# Changes to an antibody Fv modelled against a Pseudoalteromonas helix-turn-helix protein

The target was a helix-turn-helix domain-containing protein from Pseudoalteromonas.

Target sequence: MNVKLLTAEELAKLLRTSAAQIYNISSRDDEGIELPRSIRVGRRRLWPESEVEAWISAQLTNQSETSFKPESQPKPKTINRI

Starting Fv, numbered sequentially along each chain: VH: QVQLQQSGAELVKPGASVKLSCKASGYNFTFYKMYWVKQRPGQGLEWIGEILPLLVITNFNEKFKSKATLTVDKSSSTAYMQLSSLTSEDSAVYYCTRFGHKRYWGQGTLVTVSA VL: DIQMTQSPASLSVSVGETVTITCRASENVKDKLAWYQQKQGKSPQLLVYAASNLADGVPSRFSGSGSGTQYSLKINSLQSEDFGSYYCQHSYRVPFTFGGGTKLEIK

Modelled complex:
């Protein structure tokens, strides 16, 4: 169950772009944006390494990653109970 | 304020090559696929292919794979399509279009292949 | 390649009538279907994306419906500015083919 999760900085380095670009585009709700799928862990947006690898592979195999989806992703519910 | 500005009309000879440009503004060029579409006079639309500027990855309609080459210049937010070994069948209007639910189209570039 | 069969190829109708244009895919395209309007001498413009979502600024008299292999564009109470050509396109699997088009003429 050790899933490596990338920060925006780590993802930017891998994709040869900047973390500022990753942050900017990740805040937009547009079906046309081409990035690997992310998850929210609390307030942080993180990218599972397996999703990044699958996304890169899909770009290379002449398959369209669906960029169509519902208008927005549901935000994960915060599970901070104390 | 998203705009796709395409290069001007081309009159070219058979056997030549032509390079068409599509300059993007008003959005983050790197993270959206750019599609290219052909329309011959009085005819429908044909999807040529796409490029993802982030990774410079291309996908093509097999019909156009040997005809078209897609590139980008990220620093100028410009996409390019080169058409090679031109014949009269290549005479058409060529559009660039940015994919997304707000799909934007360039104004088209007329290519006329004439002996 | 996924083939998109669009019908009718042309249609002549009066202002105020209701029009339905259909698009059949040779495979299930999972609602990844768009409709475009193209007026003569102009670039295509998006009307509908993801089968049923109306693009920004498109009048509510336009609507998209369908699923699987069968999709429709409906225009209620046709206006004189609605004449032109209409195309469907899928974006499920490359190549992202278009339908053959429907030319809508106003009587």
């Amino acid at each position: 169950m050790n899933v490596k999760l990338l920060t925006a900085e780590e993802l930017a380095k891998l994709l040869r772009t900047s973390a500022a670009q990753i942050y900017n585009i990740s805040s937009r709700d547009d079906e046309g944006i081409e990035l690997p799928r992310s998850i929210r862990v609390g307030r942080r947006r993180l990218w599972p390494e397996s999703e990044v690898e699958a996304w890169i592979s899909a770009q290379l195999t002449n398959q369209s990653e669906t960029s169509f989806k519902p208008e927005s992703q549901p935000k994960p519910k915060t599970i901070n109970r104390i | 304020q998203v705009q796709l500005q395409q290069s001007g009309a081309e009159l070219v000879k058979p056997g030549a090559s032509v390079k068409l440009s599509c300059k993007a503004s008003g959005y983050n060029f790197t993270f959206y696929k750019m599609y290219w579409v052909k329309q011959r006079p009085g005819q429908g639309l044909e999807w040529i292919g796409e490029i993802l500027p982030l990774l410079v990855i291309t996908n093509f309609n097999e019909k156009f794979k040997s005809k078209a080459t897609l590139t980008v210049d990220k620093s100028s937010s410009t996409a390019y399509m080169q058409l090679s070994s031109l014949t009269s069948e290549d005479s058409a209007v060529y559009y660039c279009t940015r994919f997304g639910h707000k799909r934007y189209w360039g104004q088209g570039t007329l290519v006329t292949v004439s002996a | 390649d996924i083939q998109m069969t669009q019908s009718p190829a042309s249609l002549s109708v009066s202002v105020g009538e209701t029009v339905t244009i259909t698009c059949r895919a040779s495979e299930n395209v999972k609602d990844k279907l768009a409709w475009y309007q193209q007026k003569q001498g102009k670039s295509p413009q998006l009307l509908v994306y993801a089968a049923s979502n109306l693009a920004d600024g498109v009048p509510s008299r336009f609507s998209g419906s369908g699923s699987g292999t069968q999709y429709s564009l409906k225009i209620n109470s046709l206006q004189s500015e609605d004449f032109g050509s209409y195309y469907c396109q899928h974006s499920y699997r490359v190549p992202f083919t278009f339908g053959g088009g429907t030319k809508l003429e106003i009587k």

Every structure and binding effect described here was a computational prediction rather than a measurement.

## CDR-H1 and the helix bearing Ile25

The first variant carried H:N28P in CDR-H1 (H: and L: mark the binder's heavy and light chains; unprefixed residues are the target's). H:Asn28 had hydrogen-bonded to Gln21 and rested against Ile25. The variant was predicted to engage the target more strongly than the starting design did, and became the current lead. Proline gave up the hydrogen bond but touched Ile25 and Arg28, and the binder repositioned so that H:Leu52 reached Gln59. Its ring may have stiffened the loop in a favorable shape.

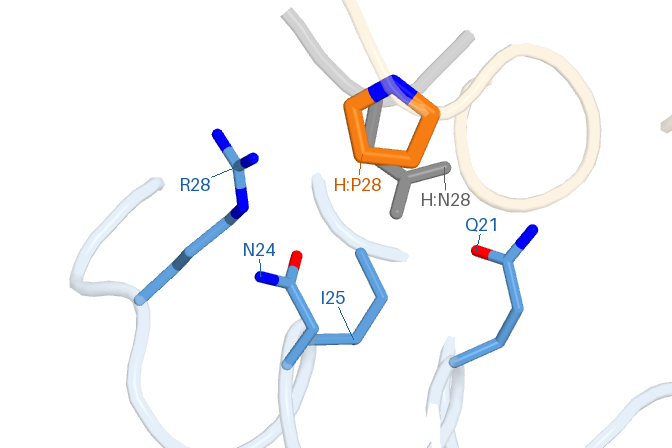
H:N28P beside target Gln21, Asn24, Ile25 and Arg28, with the old side chain gray, the new one orange and target residues blue. Each close-up shows one of several predicted models, with close polar atoms joined by dashes; the text counts only contacts that most of the models share.

In H:F31Y + H:G100R + L:S52V, the most engaged original residue was H:Phe31, which lay among Gln21, Ile22, Ile25 and Leu35 and shared a backbone hydrogen bond with Glu34. H:Gly100 grazed Asp30 and Gly32, while L:Ser52 had no lasting contact. Predicted binding was far worse than that of the current lead, and no reliable complex emerged. A hydroxyl in a largely nonpolar pocket or an arginine in glycine's small space could each have been responsible.

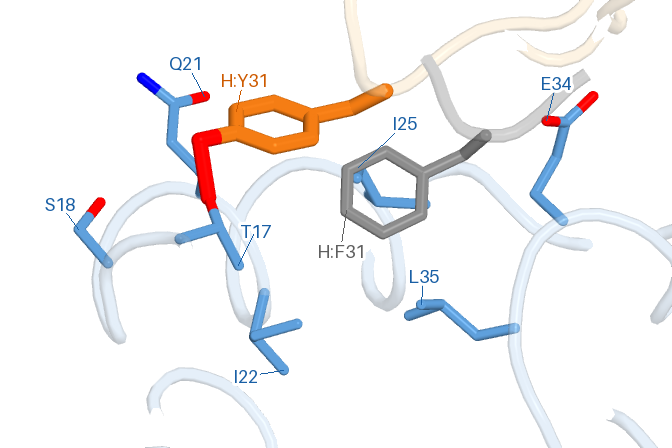
H:F31Y among target Gln21, Ile22, Ile25, Glu34 and Leu35.

## CDR-H2, CDR-L1 and the contact at Glu34

H:L54V shortened a CDR-H2 residue that touched Leu15 and Thr17. As a result, predicted affinity fell sharply. Valine reached Leu15 but not Thr17, the binder moved, and a salt bridge between L:Lys32 and Glu65 opened. In this background, leucine's extra reach probably helped to seat the binder.

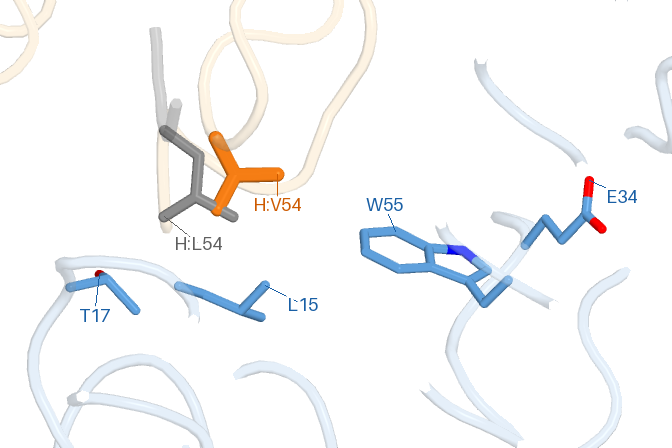
H:L54V with target Leu15, Thr17, Glu34 and Trp55.

L:K30D reversed the charge of a CDR-L1 residue that had no persistent contact with the target. The variant was predicted to bind less tightly than the current lead. Aspartate found no partner either, and although the binder shifted, the contacts did not explain the loss.

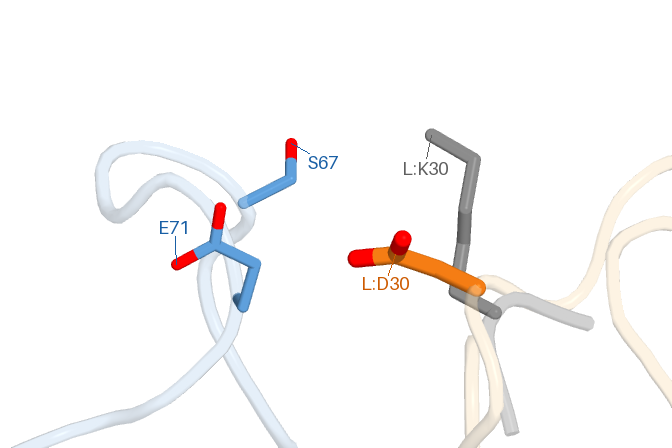
L:K30D with target Ser67 and Glu71.

H:P28T + H:K33Y + L:D31W replaced the proline against Ile25 and Arg28, a lysine against Glu34, and a CDR-L1 aspartate with no regular partner. This variant was expected to engage the target far less strongly than the current lead did. It could not be placed with confidence. Removing a positive charge beside Glu34 was a plausible cause, though inseparable from the other changes.

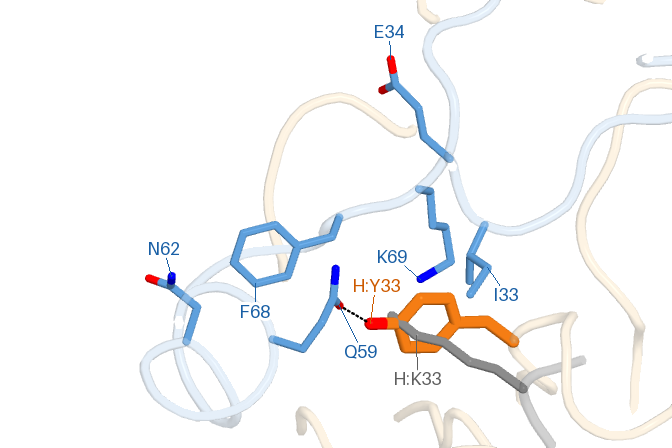
H:K33Y with target Ile33, Glu34, Gln59 and Asn62.

## CDR-H2 and the surface around Trp55

H:L52H altered the leucine lying against Glu34, Trp55 and Gln59. Modelled binding after the change was much worse than that of the current lead, with no dependable pose. A flat, polar imidazole was probably a poor substitute for an aliphatic side chain fitted against the tryptophan.

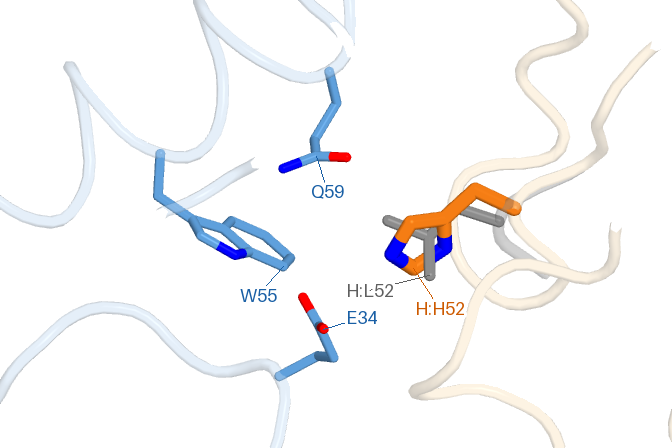
H:L52H with target Glu34, Trp55 and Gln59.

H:L55Y placed an aromatic ring at another leucine that touched Trp55. Computed affinity dropped steeply as a result, and the binding mode became uncertain. Tyrosine can stack with tryptophan, but here it may have been too long and rigid for the available space.

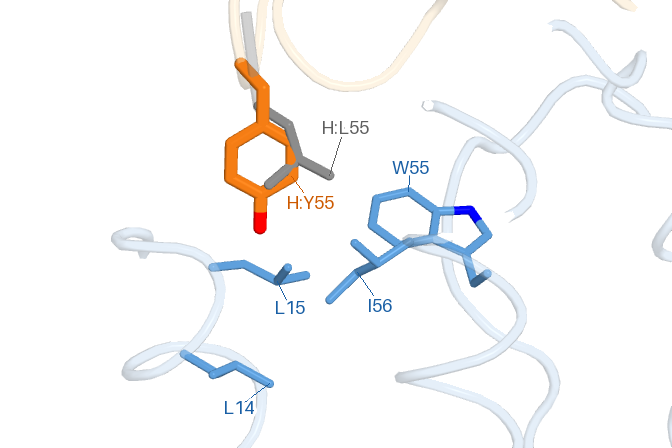
H:L55Y with target Leu14, Leu15, Trp55 and Ile56.

H:L52V + L:S52N + L:S91G shortened the leucine at Glu34, Trp55 and Gln59, and replaced both the unengaged L:Ser52 and L:Ser91, which brushed Ser64 from CDR-L3. The variant was predicted to bind far less tightly than the current lead and gave no trustworthy complex. Valine may have left a gap beside Trp55, although the light-chain changes could also have contributed.

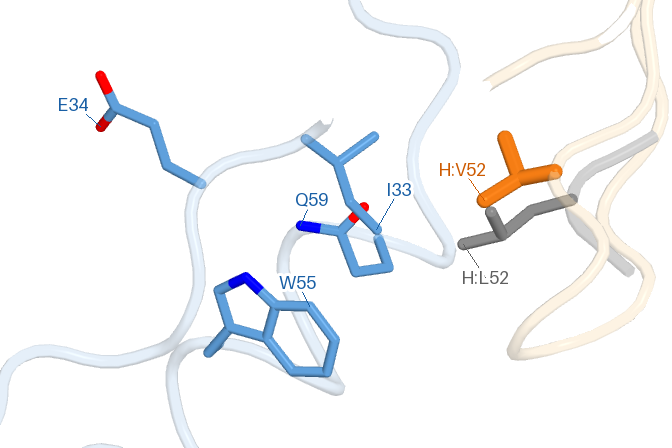
H:L52V with target Ile33, Glu34, Trp55 and Gln59.

H:K33H + H:L54M + H:I57L exchanged the lysine at Glu34, the leucine at Leu15 and Thr17, and an isoleucine against Gln59 and Leu60. In the prediction, the variant engaged the target much less strongly than the current lead did. With no convincing pose, the cause remained open: histidine would be mostly uncharged beside Glu34, and the other changes reshaped nonpolar contacts.

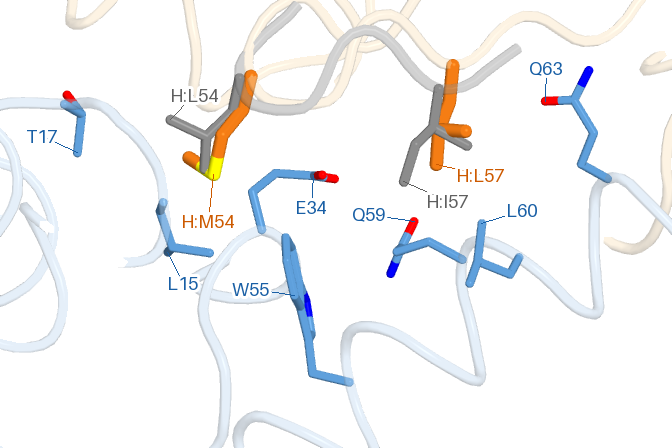
H:L54M and H:I57L with target Leu15, Thr17, Trp55, Gln59 and Leu60.

## The edge at Glu65 and the loop around Asp30

L:K32R kept the charge of the CDR-L1 lysine that lay against Glu65 and formed a salt bridge with it. Predicted binding was on par with that of the current lead, which was retained. The binder shifted, and the arginine sat near the like-charged Arg81 without the bridge. That bridge therefore appeared to be dispensable.

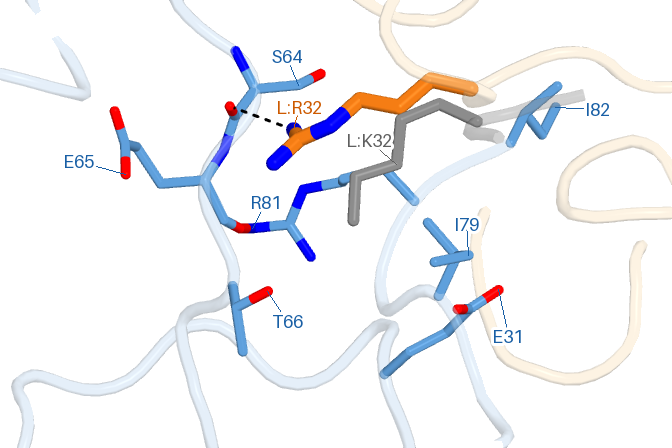
L:K32R with target Ser64, Glu65, Thr66 and Arg81.

H:Y32F + H:L55Y + L:S52D removed the hydroxyl from a tyrosine that hydrogen-bonded to Asp30 and lay along Asp30, Gly32 and Ile33. It also replaced the leucine at Trp55 and the unengaged serine of CDR-L2. Expected affinity decreased greatly, and no reliable arrangement was found. Because H:L55Y had been so damaging alone, the value of the hydroxyl could not be judged.

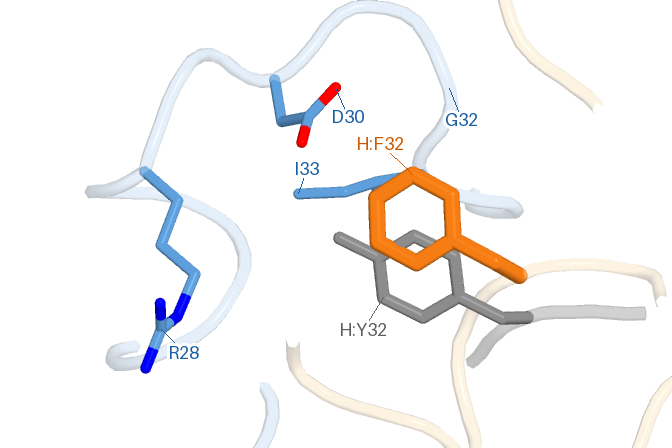
H:Y32F with target Arg28, Asp30, Gly32 and Ile33.

H:P28W + H:F99S + L:D31T changed the proline at Ile25 and Arg28, a CDR-H3 phenylalanine touching Gly32 and Thr66, and the unpartnered L:Asp31. The variant was computed to bind less tightly than the current lead. Tryptophan spread across Gln21, Asn24, Ile25 and Arg28, and serine hydrogen-bonded to the Gly32 backbone. However, the binder moved, losing the H:His101 backbone bond to Asp30 and the Glu65 salt bridge. The bulky indole may have gained its contacts at the expense of the overall fit.

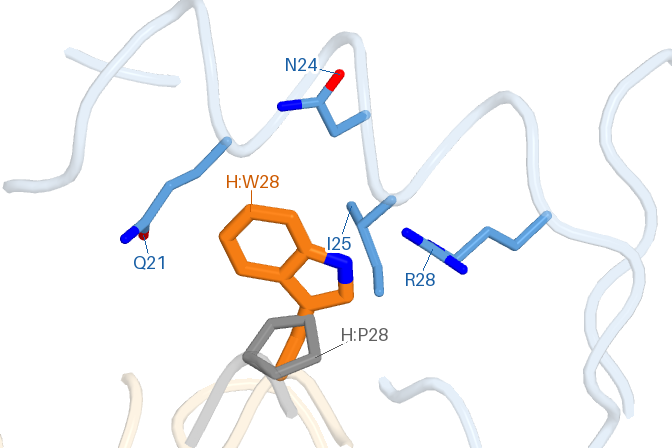
H:P28W with target Gln21, Asn24, Ile25 and Arg28.

H:F31N + H:Y32E + L:D31Q replaced the phenylalanine in the Ile22 and Ile25 pocket, the tyrosine bonded to Asp30, and the same light-chain aspartate. The variant was predicted to engage the target far less strongly than the current lead did, and its placement was unresolved. Losing both rings probably stripped away much nonpolar contact, while glutamate brought a negative charge toward an acidic loop.

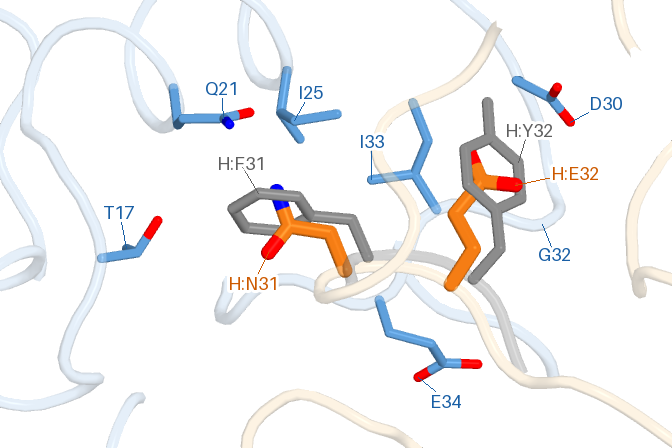
H:F31N and H:Y32E, laid onto the current lead's pose, with target Gln21, Ile25, Asp30, Gly32, Ile33 and Glu34.

H:Y32E + H:H101T + L:S52R again replaced the tyrosine at Asp30 and the unengaged serine. H:His101, in CDR-H3, had touched and hydrogen-bonded to Glu31 while its backbone bonded to Asp30. Modelled binding was far worse than that of the current lead. Glutamate still met Gly32 and Ile33 but lay close to Asp30, threonine touched Glu31 without either hydrogen bond, and arginine found no partner. As the binder shifted, H:Phe31 left Ile22 and the Glu65 bridge broke. Charge repulsion and lost hydrogen bonds probably both mattered.

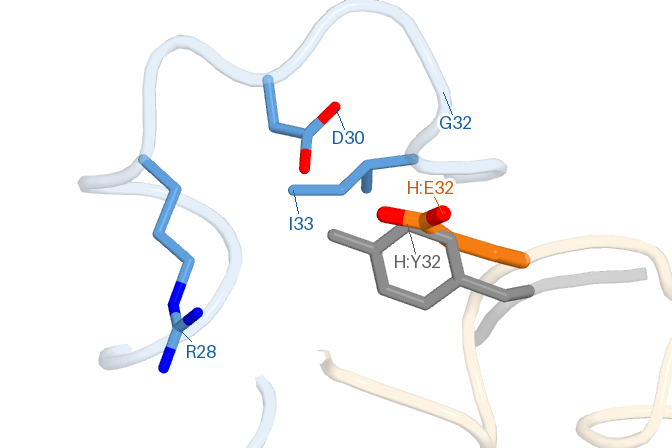
H:Y32E with target Arg28, Asp30, Gly32 and Ile33.

## The heavy-chain loops from Thr17 to Gln59

H:L52G removed the side chain lying against Glu34, Trp55 and Gln59. Predicted affinity decreased sharply as a result, and no credible complex formed. Glycine presumably left a cavity and loosened the loop. Together with the histidine and valine variants, this suggested that the site needed leucine's size as well as its nonpolar character.

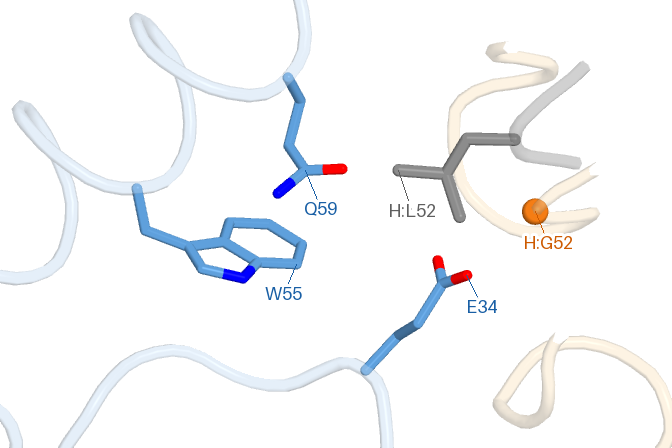
H:L52G with target Glu34, Trp55 and Gln59.

H:P28D + H:T30E + H:F99A replaced the proline at Ile25 and Arg28, a CDR-H1 threonine with no lasting contact, and the phenylalanine at Gly32 and Thr66. The variant was predicted to bind more tightly than the current lead and took its place, with all three changes carried forward. Aspartate stayed against Ile25 and formed a salt bridge with Arg28, glutamate hydrogen-bonded to Thr17, and alanine made no stable contact. The binder shifted, giving up the Glu65 bridge and the H:His101 backbone bond to Asp30. The new polar pairings probably outweighed these losses, although no change was tested alone.

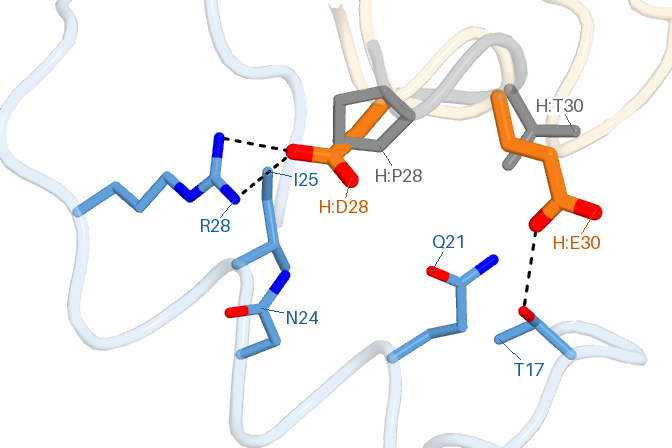
H:P28D and H:T30E with target Thr17, Gln21, Asn24, Ile25 and Arg28.

H:L54V + H:H101R + L:V94L altered the leucine at Leu15 and Thr17, the histidine now bonded to Glu31 through both backbone and side chain, and a CDR-L3 valine touching Asn62. The variant was expected to engage the target about as strongly as the current lead did, and was not adopted. H:Val54 again reached only Leu15, while H:Arg101 kept the backbone bond and formed a salt bridge with Glu31. L:Leu94 still touched Asn62, H:Asn59 lost its contact there, and L:Tyr49 met Phe68. Since H:L54V had been costly in the earlier background, either these gains offset it or the new lead, with its own bond to Thr17, depended less on leucine.

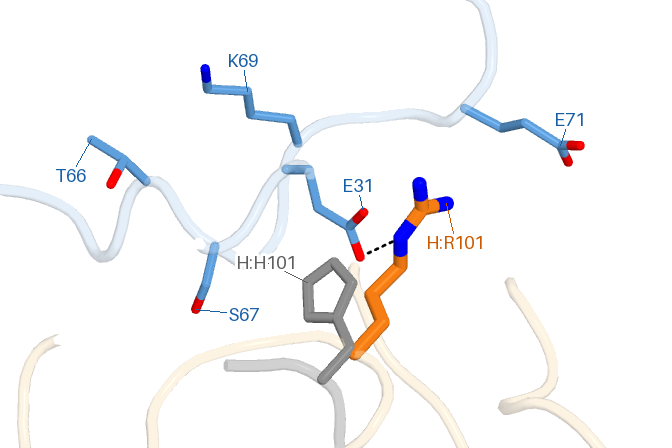
H:H101R with target Glu31, Thr66, Ser67, Lys69 and Glu71.

## The interface as a whole

The best design differed from the start by H:N28D + H:T30E + H:F99A. Its predicted binding was far better than that of the starting Fv, although the modelled interface was only moderately confident.

Final sequence: VH: QVQLQQSGAELVKPGASVKLSCKASGYDFEFYKMYWVKQRPGQGLEWIGEILPLLVITNFNEKFKSKATLTVDKSSSTAYMQLSSLTSEDSAVYYCTRAGHKRYWGQGTLVTVSA VL: DIQMTQSPASLSVSVGETVTITCRASENVKDKLAWYQQKQGKSPQLLVYAASNLADGVPSRFSGSGSGTQYSLKINSLQSEDFGSYYCQHSYRVPFTFGGGTKLEIK

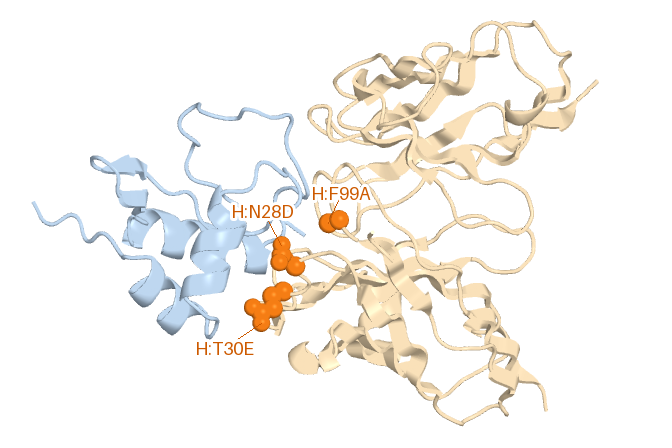
The whole final complex, with the target pale blue, the binder pale orange and side chains that differ from the start as orange spheres.

The predictions favored an interface carried by the heavy chain. In CDR-H1, they favored H:Phe31 in the pocket of Gln21, Ile22, Ile25 and Leu35, H:Tyr32 bonded to Asp30, and H:Lys33 beside Glu34 and Gln59, though these were only ever replaced in combinations. In CDR-H2, they favored closely fitted aliphatic side chains: H:Leu52 and H:Leu55 at Trp55, H:Ile57 at Gln59 and Leu60, and, less strictly, H:Leu54 at Leu15 and Thr17.

Around this core, the preferred combination placed acidic residues at H:28 and H:30, facing Arg28 and Thr17, with alanine at H:99. Glu31 appeared to suit a hydrogen-bond donor or positive charge at H:101, such as histidine or arginine. The light chain contributed little direct contact beyond L:Val94 at Asn62, and its bridge to Glu65 was expendable.

The predictions argued against shrinking H:Leu52 or making it polar, against tyrosine at H:55, and against glutamate at H:32 beside Asp30. They also cautioned against treating residues without contacts as free to change, since a charge reversal at L:Lys30 alone weakened predicted binding.